An arginine on a helix, with a second arginine beside it and a lysine one turn away, marked the binding site on this helix-turn-helix protein from Akkermansia glycaniphila. The binder was a nanobody. No binding was measured, and every outcome was inferred from structures that were themselves predicted.

Target sequence: MEQKRIGLNIIGENLRRIRKSKKWTQTALIAHCQIMGWQLSRESLAKVETGLRRVNDAEVCLFAKVLRCPIDALMEGADEFLLAVARHGPDVS

Starting nanobody: EVQLVESGGGLVQAGESLRLSCAASGSISEVFRMGWYRQPPGKQREGVAAINSNGMILYAESVKGRFAISKANAKNTVYLQMNSLRPEDTAVYYCKVRGLYPIYWGQGTQVTVSS

Predicted complex (target, then binder):
Amino acid sequence: MEQKRIGLNIIGENLRRIRKSKKWTQTALIAHCQIMGWQLSRESLAKVETGLRRVNDAEVCLFAKVLRCPIDALMEGADEFLLAVARHGPDVS
Amino acid sequence: EVQLVESGGGLVQAGESLRLSCAASGSISEVFRMGWYRQPPGKQREGVAAINSNGMILYAESVKGRFAISKANAKNTVYLQMNSLRPEDTAVYYCKVRGLYPIYWGQGTQVTVSS
Repeated sequence: MEQKRIGLNIIGENLRRIRKSKKWTQTALIAHCQIMGWQLSRESLAKVETGLRRVNDAEVCLFAKVLRCPIDALMEGADEFLLAVARHGPDVS
Repeated sequence: EVQLVESGGGLVQAGESLRLSCAASGSISEVFRMGWYRQPPGKQREGVAAINSNGMILYAESVKGRFAISKANAKNTVYLQMNSLRPEDTAVYYCKVRGLYPIYWGQGTQVTVSS
């Protein structure tokens, strides 16, 4: 069995799970983001949830605010694998 | 209720391989992440490998290149192939499944690697 891909964020699966636990569609989550002034497209949200898009620290905070959940809920179970997602080694921008 | 059952642990010599399996005893409606954790003697439980519902895989740095996680298409079954085992891999290995609301843990299987 070979590794298929490395995720680009640590929160995506938890974000998707928390959203579904509230019975929100992706469209509903996007509507809440837009009310806050955050113009996140549904396509970008889908990439975040599947680990195909990086997420910065401000975006983590915004997702937590939109979902009314603690930041720790978004980090659940992912903090043990941080080196797999983080960029390290020679600086690349 | 639903229980996770690990199998495949045992005593092996350094450099040998083991394959762990974990299967659920019942139905779990939606699975978000499956993974393996281990607790070395006298230490805290640590993550080893995880696989998300979309197939994305995470490994601890200490096991990269030696361990491989996979899951069965039938859902709720996860495997850990452990190659090139070292004495420091000695631990109780736990299976974890993250559902929509509950987290399920297995009871653990002992892996002992002698030099």

The nanobody's CDR1 and CDR3 loops met the basic patch of target Arg16, Arg17 and Lys20, while CDR2 reached target Gly7, Gly51 and Phe81. Each variant was made from the template, the best design up to that point. Numbering runs sequentially along each chain and follows no antibody scheme.

## Variant 1: positions 32 and 59

The replacement p.Phe32Glu removed a CDR1 ring that lay against target Glu13, Arg16, Arg17 and Lys20, and p.Tyr59Asn changed a CDR2 residue that grazed target Phe81 and Ala84. Predicted affinity was far lower, and no reliable pose emerged. Glutamate complements the patch in charge, but probably could not replace a ring covering the carbon stems of those side chains.

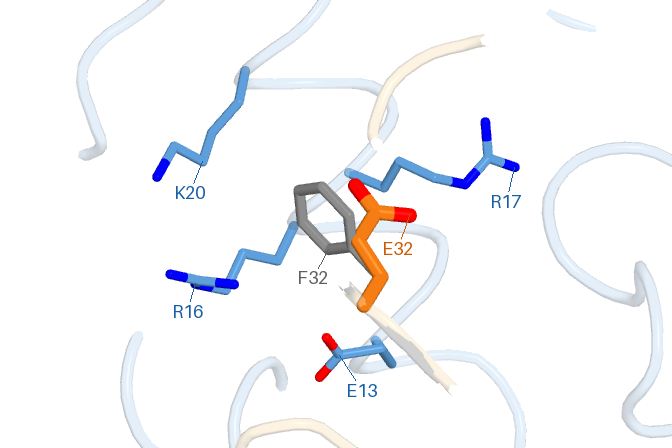
Close-up of p.Phe32Glu laid onto the template's pose, with the old side chain gray, the new one orange, and target Glu13, Arg16, Arg17 and Lys20 blue. These views use one predicted model apiece and draw its polar contacts as dashes; some don't hold up in repeat predictions, and the text doesn't count them.

## Variant 2: positions 32 and 99

The same ring was exchanged in p.Phe32Asp, alongside p.Gly99Tyr at a CDR3 glycine that brushed target Arg17. The calculation strongly disfavored the pair and could not place the binder with confidence. Lost aromatic packing was a plausible cause, though tyrosine may also have crowded the loop.

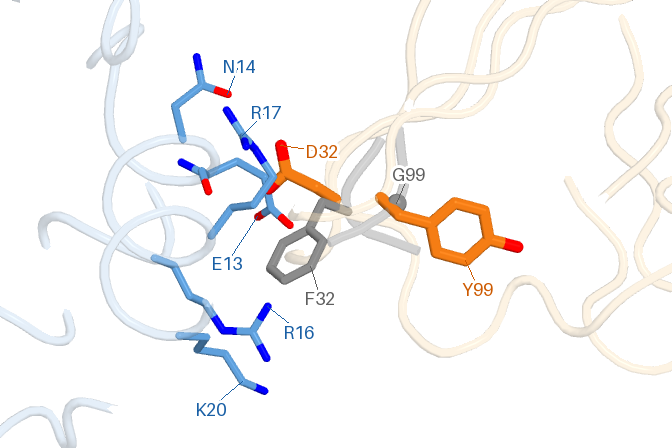
The p.Phe32Asp and p.Gly99Tyr replacements laid onto the template's pose, near target Arg16, Arg17 and Lys20.

## Variant 3: positions 57 and 98

Here p.Ile57Asn altered a CDR2 residue in light contact with target Arg5 and Ile6. Its partner, p.Arg98Gln, removed a CDR3 arginine that formed a salt bridge with target Glu76 and rested on target Arg17 despite their like charges. Predicted binding was much weaker, with no dependable pose. Any relief from repulsion may have been outweighed by losing the bridge.

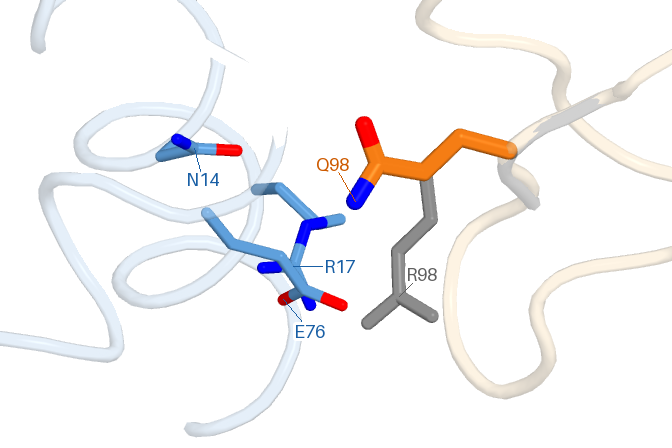
The p.Arg98Gln replacement beside target Asn14, Arg17 and Glu76.

## Variant 4: positions 56 and 59

Two CDR2 residues changed in p.Met56Val and p.Tyr59Val. The methionine had rested on target Gly7 and Gly51, and the tyrosine had skimmed target Phe81 and Ala84. Predicted affinity increased, and this became the template.

Binder Val56 nestled against target Arg5, Gly51 and Leu52, while Val59 stayed peripheral. Elsewhere, binder Arg33 gained a salt bridge to target Glu13, although binder Ser53 and Asn54 lost hydrogen bonds. A compact, branched side chain may have fitted the target's loops better, but neither valine was tested alone.

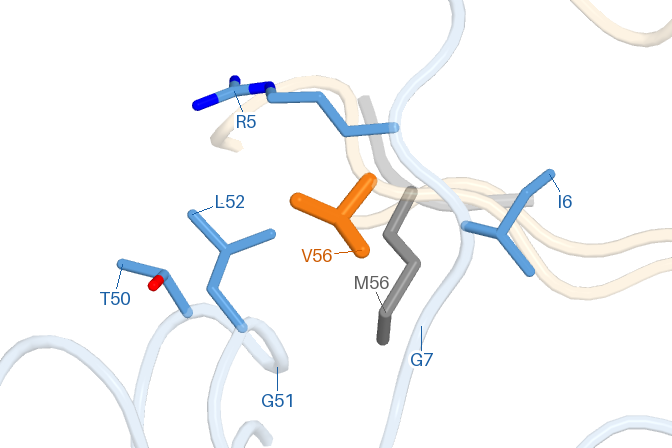
The p.Met56Val replacement among target Arg5, Gly7, Gly51 and Leu52.

## Variant 5: positions 100 and 103

In CDR3, p.Leu100Phe enlarged a residue lying on target Ser21, and p.Ile103Pro replaced one that just reached target Glu76. Together they were expected to hurt. Binder Phe100 only grazed target Arg17, Pro103 made no lasting contact, and binder Phe32 lost its packing against that arginine. Proline's restricted backbone may have distorted the loop.

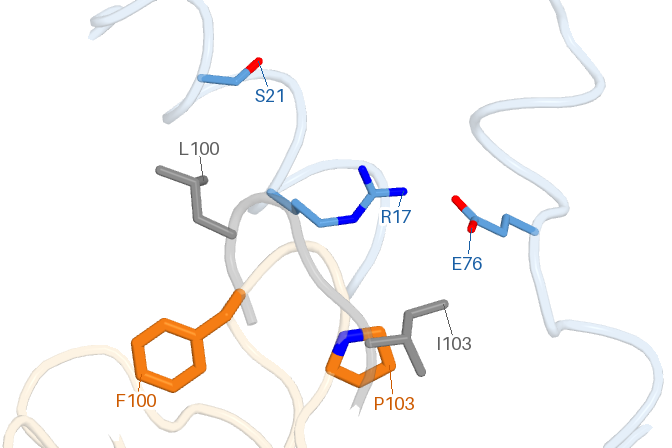
The p.Leu100Phe and p.Ile103Pro replacements with target Arg17, Ser21 and Glu76.

## Variant 6: positions 100 and 102

The leucine on target Ser21 was again replaced by p.Leu100Phe, now with p.Pro102Ala at a residue lacking steady target contact. Predicted binding was stronger, and both replacements were carried forward in the new template.

Binder Phe100 lay across target Lys20 and Ser21, while Ala102 remained uninvolved. The ring probably offered more surface to the lysine's stem. Given the previous variant, any benefit seemed to depend on the surrounding loop, which removing a proline may have relaxed.

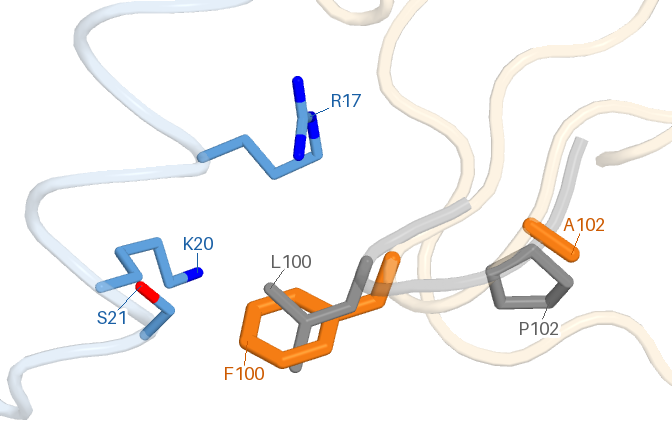
The p.Leu100Phe and p.Pro102Ala replacements with target Arg17, Lys20 and Ser21.

## Variant 7: positions 30 and 53

The acid paired with target Lys20 was shortened by p.Glu30Asp, while p.Ser53Thr added a methyl group to a residue brushing target Arg16. Predicted affinity decreased sharply. Neither new residue kept a steady contact. Shorter reach or crowding by threonine could have contributed, but the contacts did not explain so large a drop.

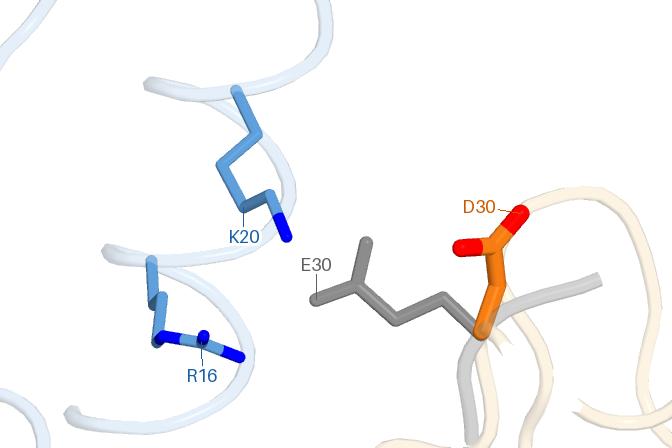
The p.Glu30Asp replacement near target Arg16 and Lys20.

## Variant 8: positions 57 and 103

Lysines entered through p.Ile57Lys and p.Ile103Lys. In the template, binder Ile57 lay against target Lys4 and Ile6 and formed backbone hydrogen bonds with target Arg5 and Gly7, while binder Ile103 rested on target Glu76. The calculation disfavored this variant.

Binder Lys57 kept the backbone bonds but lost the packing, and Lys103 formed a salt bridge with target Glu76. The new charge pair apparently did not repay the lost nonpolar contact.

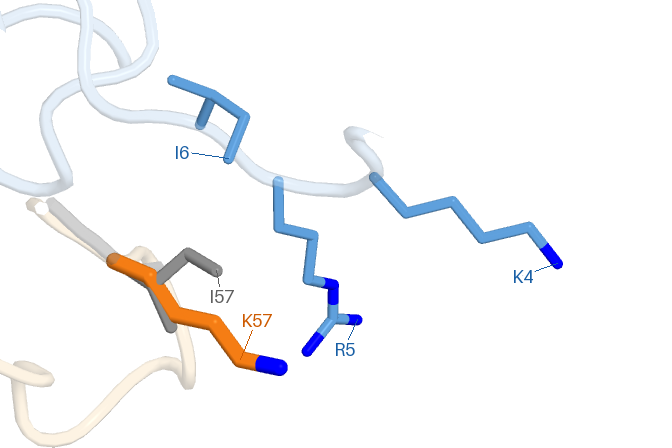
The p.Ile57Lys replacement alongside target Lys4, Arg5 and Ile6.

## Variant 9: positions 32 and 96

This variant combined p.Phe32Gln, at the ring on target Arg16, Arg17 and Lys20, with p.Lys96Arg, at a CDR3 lysine paired with target Glu80. Predicted binding was far weaker. Binder Gln32 merely skimmed target Glu13 and Arg17, and Arg96 found no stable partner. Keeping the charge did not preserve the salt bridge, and either loss could have mattered.

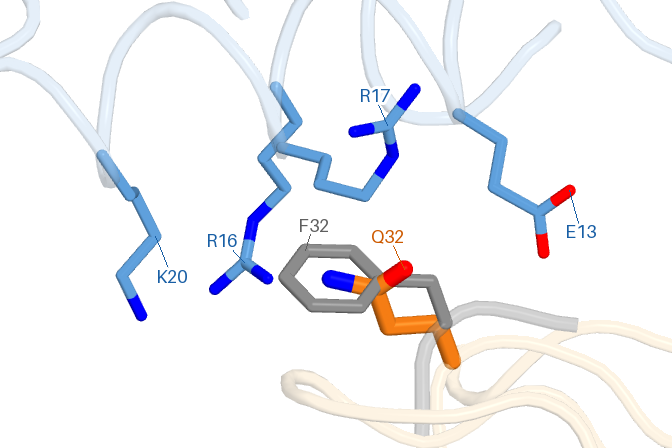
The p.Phe32Gln replacement facing target Glu13, Arg16, Arg17 and Lys20.

## Variant 10: positions 30 and 54

With p.Glu30Gln, the partner of target Lys20 lost its charge, and p.Asn54Ser shortened a residue touching target Thr50 and joined to target Arg5 by a backbone hydrogen bond. Predicted affinity was essentially unchanged, so the template was retained. Binder Ser54 preserved those contacts, whereas Gln30 only brushed the lysine. That salt bridge therefore looked dispensable, and its loss alone was unlikely to explain variant 7.

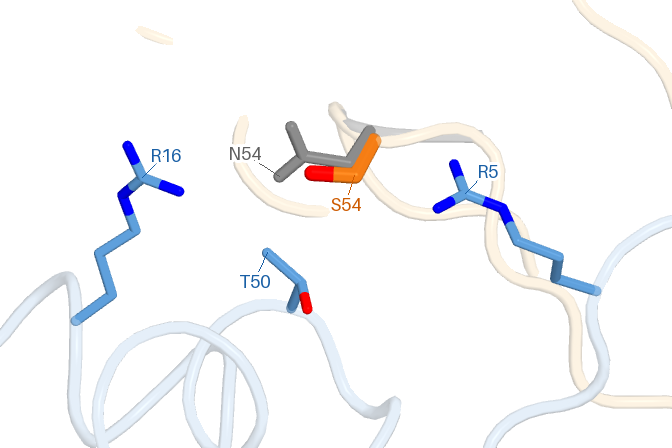
The p.Asn54Ser replacement with target Arg5, Arg16 and Thr50.

## Variant 11: positions 33 and 98

Two arginines were exchanged: p.Arg33Glu at the one lying on target Phe81, and p.Arg98Thr at the one contacting target Arg17 and Glu76. The pair was expected to hurt greatly, and no trustworthy pose was found. A more negative binder surface may have been repelled by target Glu13, Glu76 and Glu80.

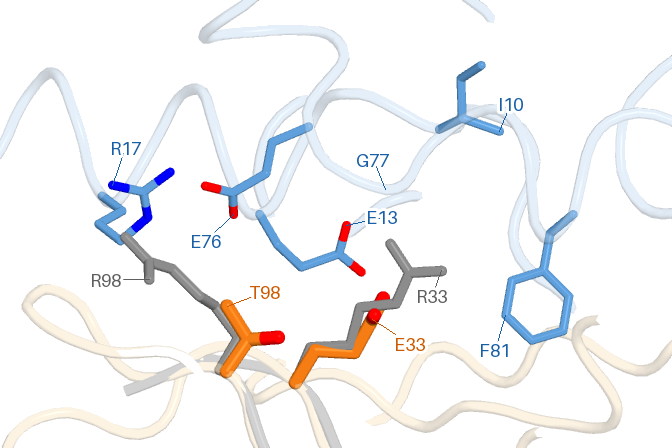
The p.Arg33Glu and p.Arg98Thr replacements laid onto the template's pose, near target Glu13, Arg17, Glu76 and Phe81.

## Variant 12: positions 32 and 56

A smaller, polar ring was offered to the basic patch by p.Phe32His, while p.Val56Glu put an acid where valine had met target Arg5 and Leu52. Predicted affinity was much lower, and the binder's placement was uncertain. Both sites may prefer nonpolar surface, though their effects could not be separated.

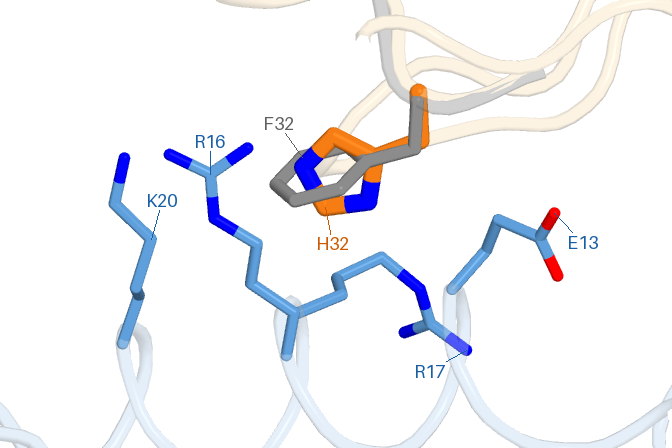
The p.Phe32His replacement laid onto the template's pose, beside target Glu13, Arg16, Arg17 and Lys20.

## Variant 13: positions 98 and 100

In p.Arg98His and p.Phe100Asp, the changes fell on the arginine bridging to target Glu76 and the ring covering target Lys20 and Ser21. The calculation heavily disfavored them. Binder His98 touched target Glu13 instead, and Asp100 formed salt bridges with target Arg16 and Lys20. Binder Phe32 slid off target Arg17 and Lys20, suggesting that the new bridges came at the expense of packing.

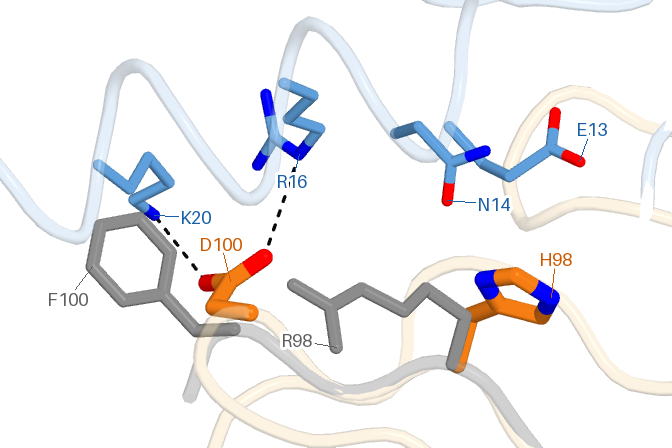
The p.Arg98His and p.Phe100Asp replacements, with the template laid onto the new pose, near target Glu13, Arg16 and Lys20.

## Variant 14: positions 30 and 32

Within CDR1, p.Glu30Asp shortened the partner of target Lys20, and p.Phe32Gln removed the ring from the basic patch. Predicted affinity decreased steeply. Binder Asp30 bridged to target Arg16 and Lys20, but Gln32 lay only against target Arg17, and binder Asn52 lost hold of target Glu13. Extra charge pairing again seemed a poor substitute for the ring.

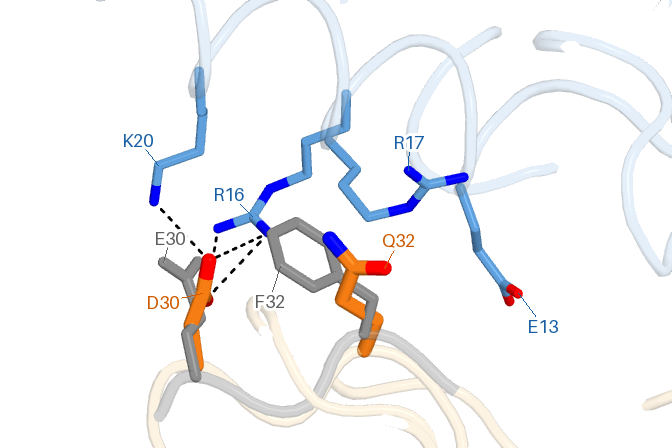
The p.Glu30Asp and p.Phe32Gln replacements with target Glu13, Arg16, Arg17 and Lys20.

## Variant 15: positions 32 and 100

Both rings contacting target Lys20 and its neighbors were replaced, through p.Phe32Gln and p.Phe100Gly. Predicted binding became much weaker. Binder Gln32 made only glancing contact with target Glu13, Arg16 and Arg17, and Gly100 scarcely reached Arg17. The helix was probably left with too little cover.

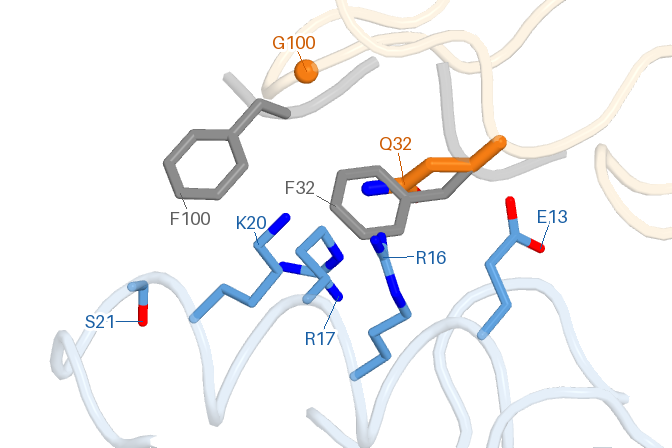
The p.Phe32Gln and p.Phe100Gly replacements opposite target Arg16, Arg17, Lys20 and Ser21.

## Variant 16: positions 58 and 100

A CDR2 leucine set against target Gly7, Phe81 and Val85 grew in p.Leu58Phe, while p.Phe100Ile replaced the ring on target Lys20 and Ser21. Predicted affinity was lower. Binder Ile100 kept those partners, but Phe58 lost target Gly7. Binder Tyr37, in the framework, lost its hydrogen bond to target Glu80 and its packing against Phe81, hinting that the added bulk disturbed a close fit.

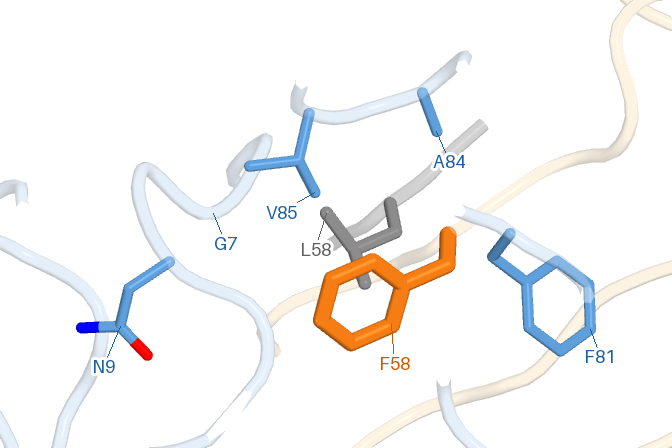
The p.Leu58Phe replacement among target Gly7, Phe81, Ala84 and Val85.

## Variant 17: positions 100 and 103

The ring on target Lys20 and Ser21 was changed by p.Phe100Lys, and the isoleucine on target Glu76 by p.Ile103Leu. This combination was expected to hurt. Binder Lys100 only grazed target Arg17, and Leu103 hardly met Glu76. Repulsion from the basic helix and altered branching were plausible causes.

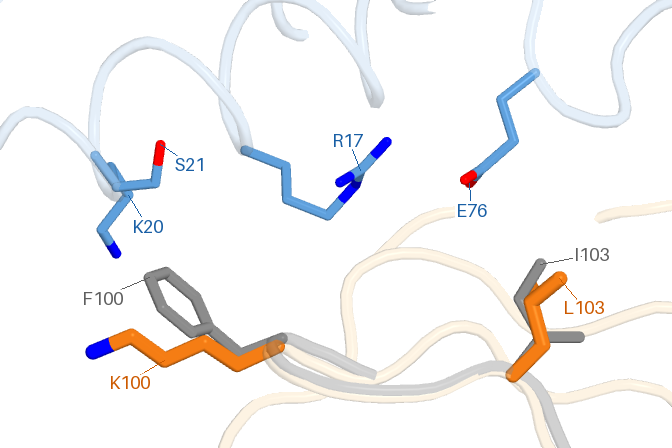
The p.Phe100Lys and p.Ile103Leu replacements with target Arg17, Lys20, Ser21 and Glu76.

## The resulting design and the target's preferences

The best design was variant 6, carrying p.Met56Val, p.Tyr59Val, p.Leu100Phe and p.Pro102Ala. Its predicted binding was far stronger than that of the starting nanobody, although the modelled interface was only moderately confident.

Final nanobody: EVQLVESGGGLVQAGESLRLSCAASGSISEVFRMGWYRQPPGKQREGVAAINSNGVILVAESVKGRFAISKANAKNTVYLQMNSLRPEDTAVYYCKVRGFYAIYWGQGTQVTVSS

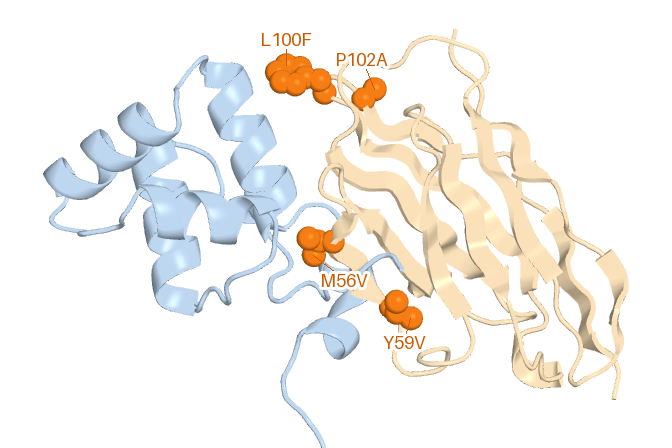
The whole final complex, with the target pale blue, the binder pale orange and the side chains differing from the start as orange spheres.

Because replacements always came in pairs, preferences at single positions remained inferences. Above all, the predictions favored nonpolar cover for the target's basic helix, supplied by binder Phe32 and, in a suitable loop, Phe100. Every variant lacking Phe32 fared far worse, as did every one lacking binder Arg98, the partner of target Glu76.

In CDR2, the calculation favored aliphatic Val56, Ile57 and Leu58, with the backbone paired to target Arg5 and Gly7. Binder Arg33, Tyr37, Lys96 and Ile103 completed the interface around target Glu76, Glu80 and Phe81, while binder positions 30 and 54 tolerated glutamine and serine together.

The predictions argued against acids at binder positions 32, 33, 56 or 100, lysine at 57 or 100, more bulk at 58 and proline at 103. On this highly charged target, they favored preserving close packing over trading it for new salt bridges.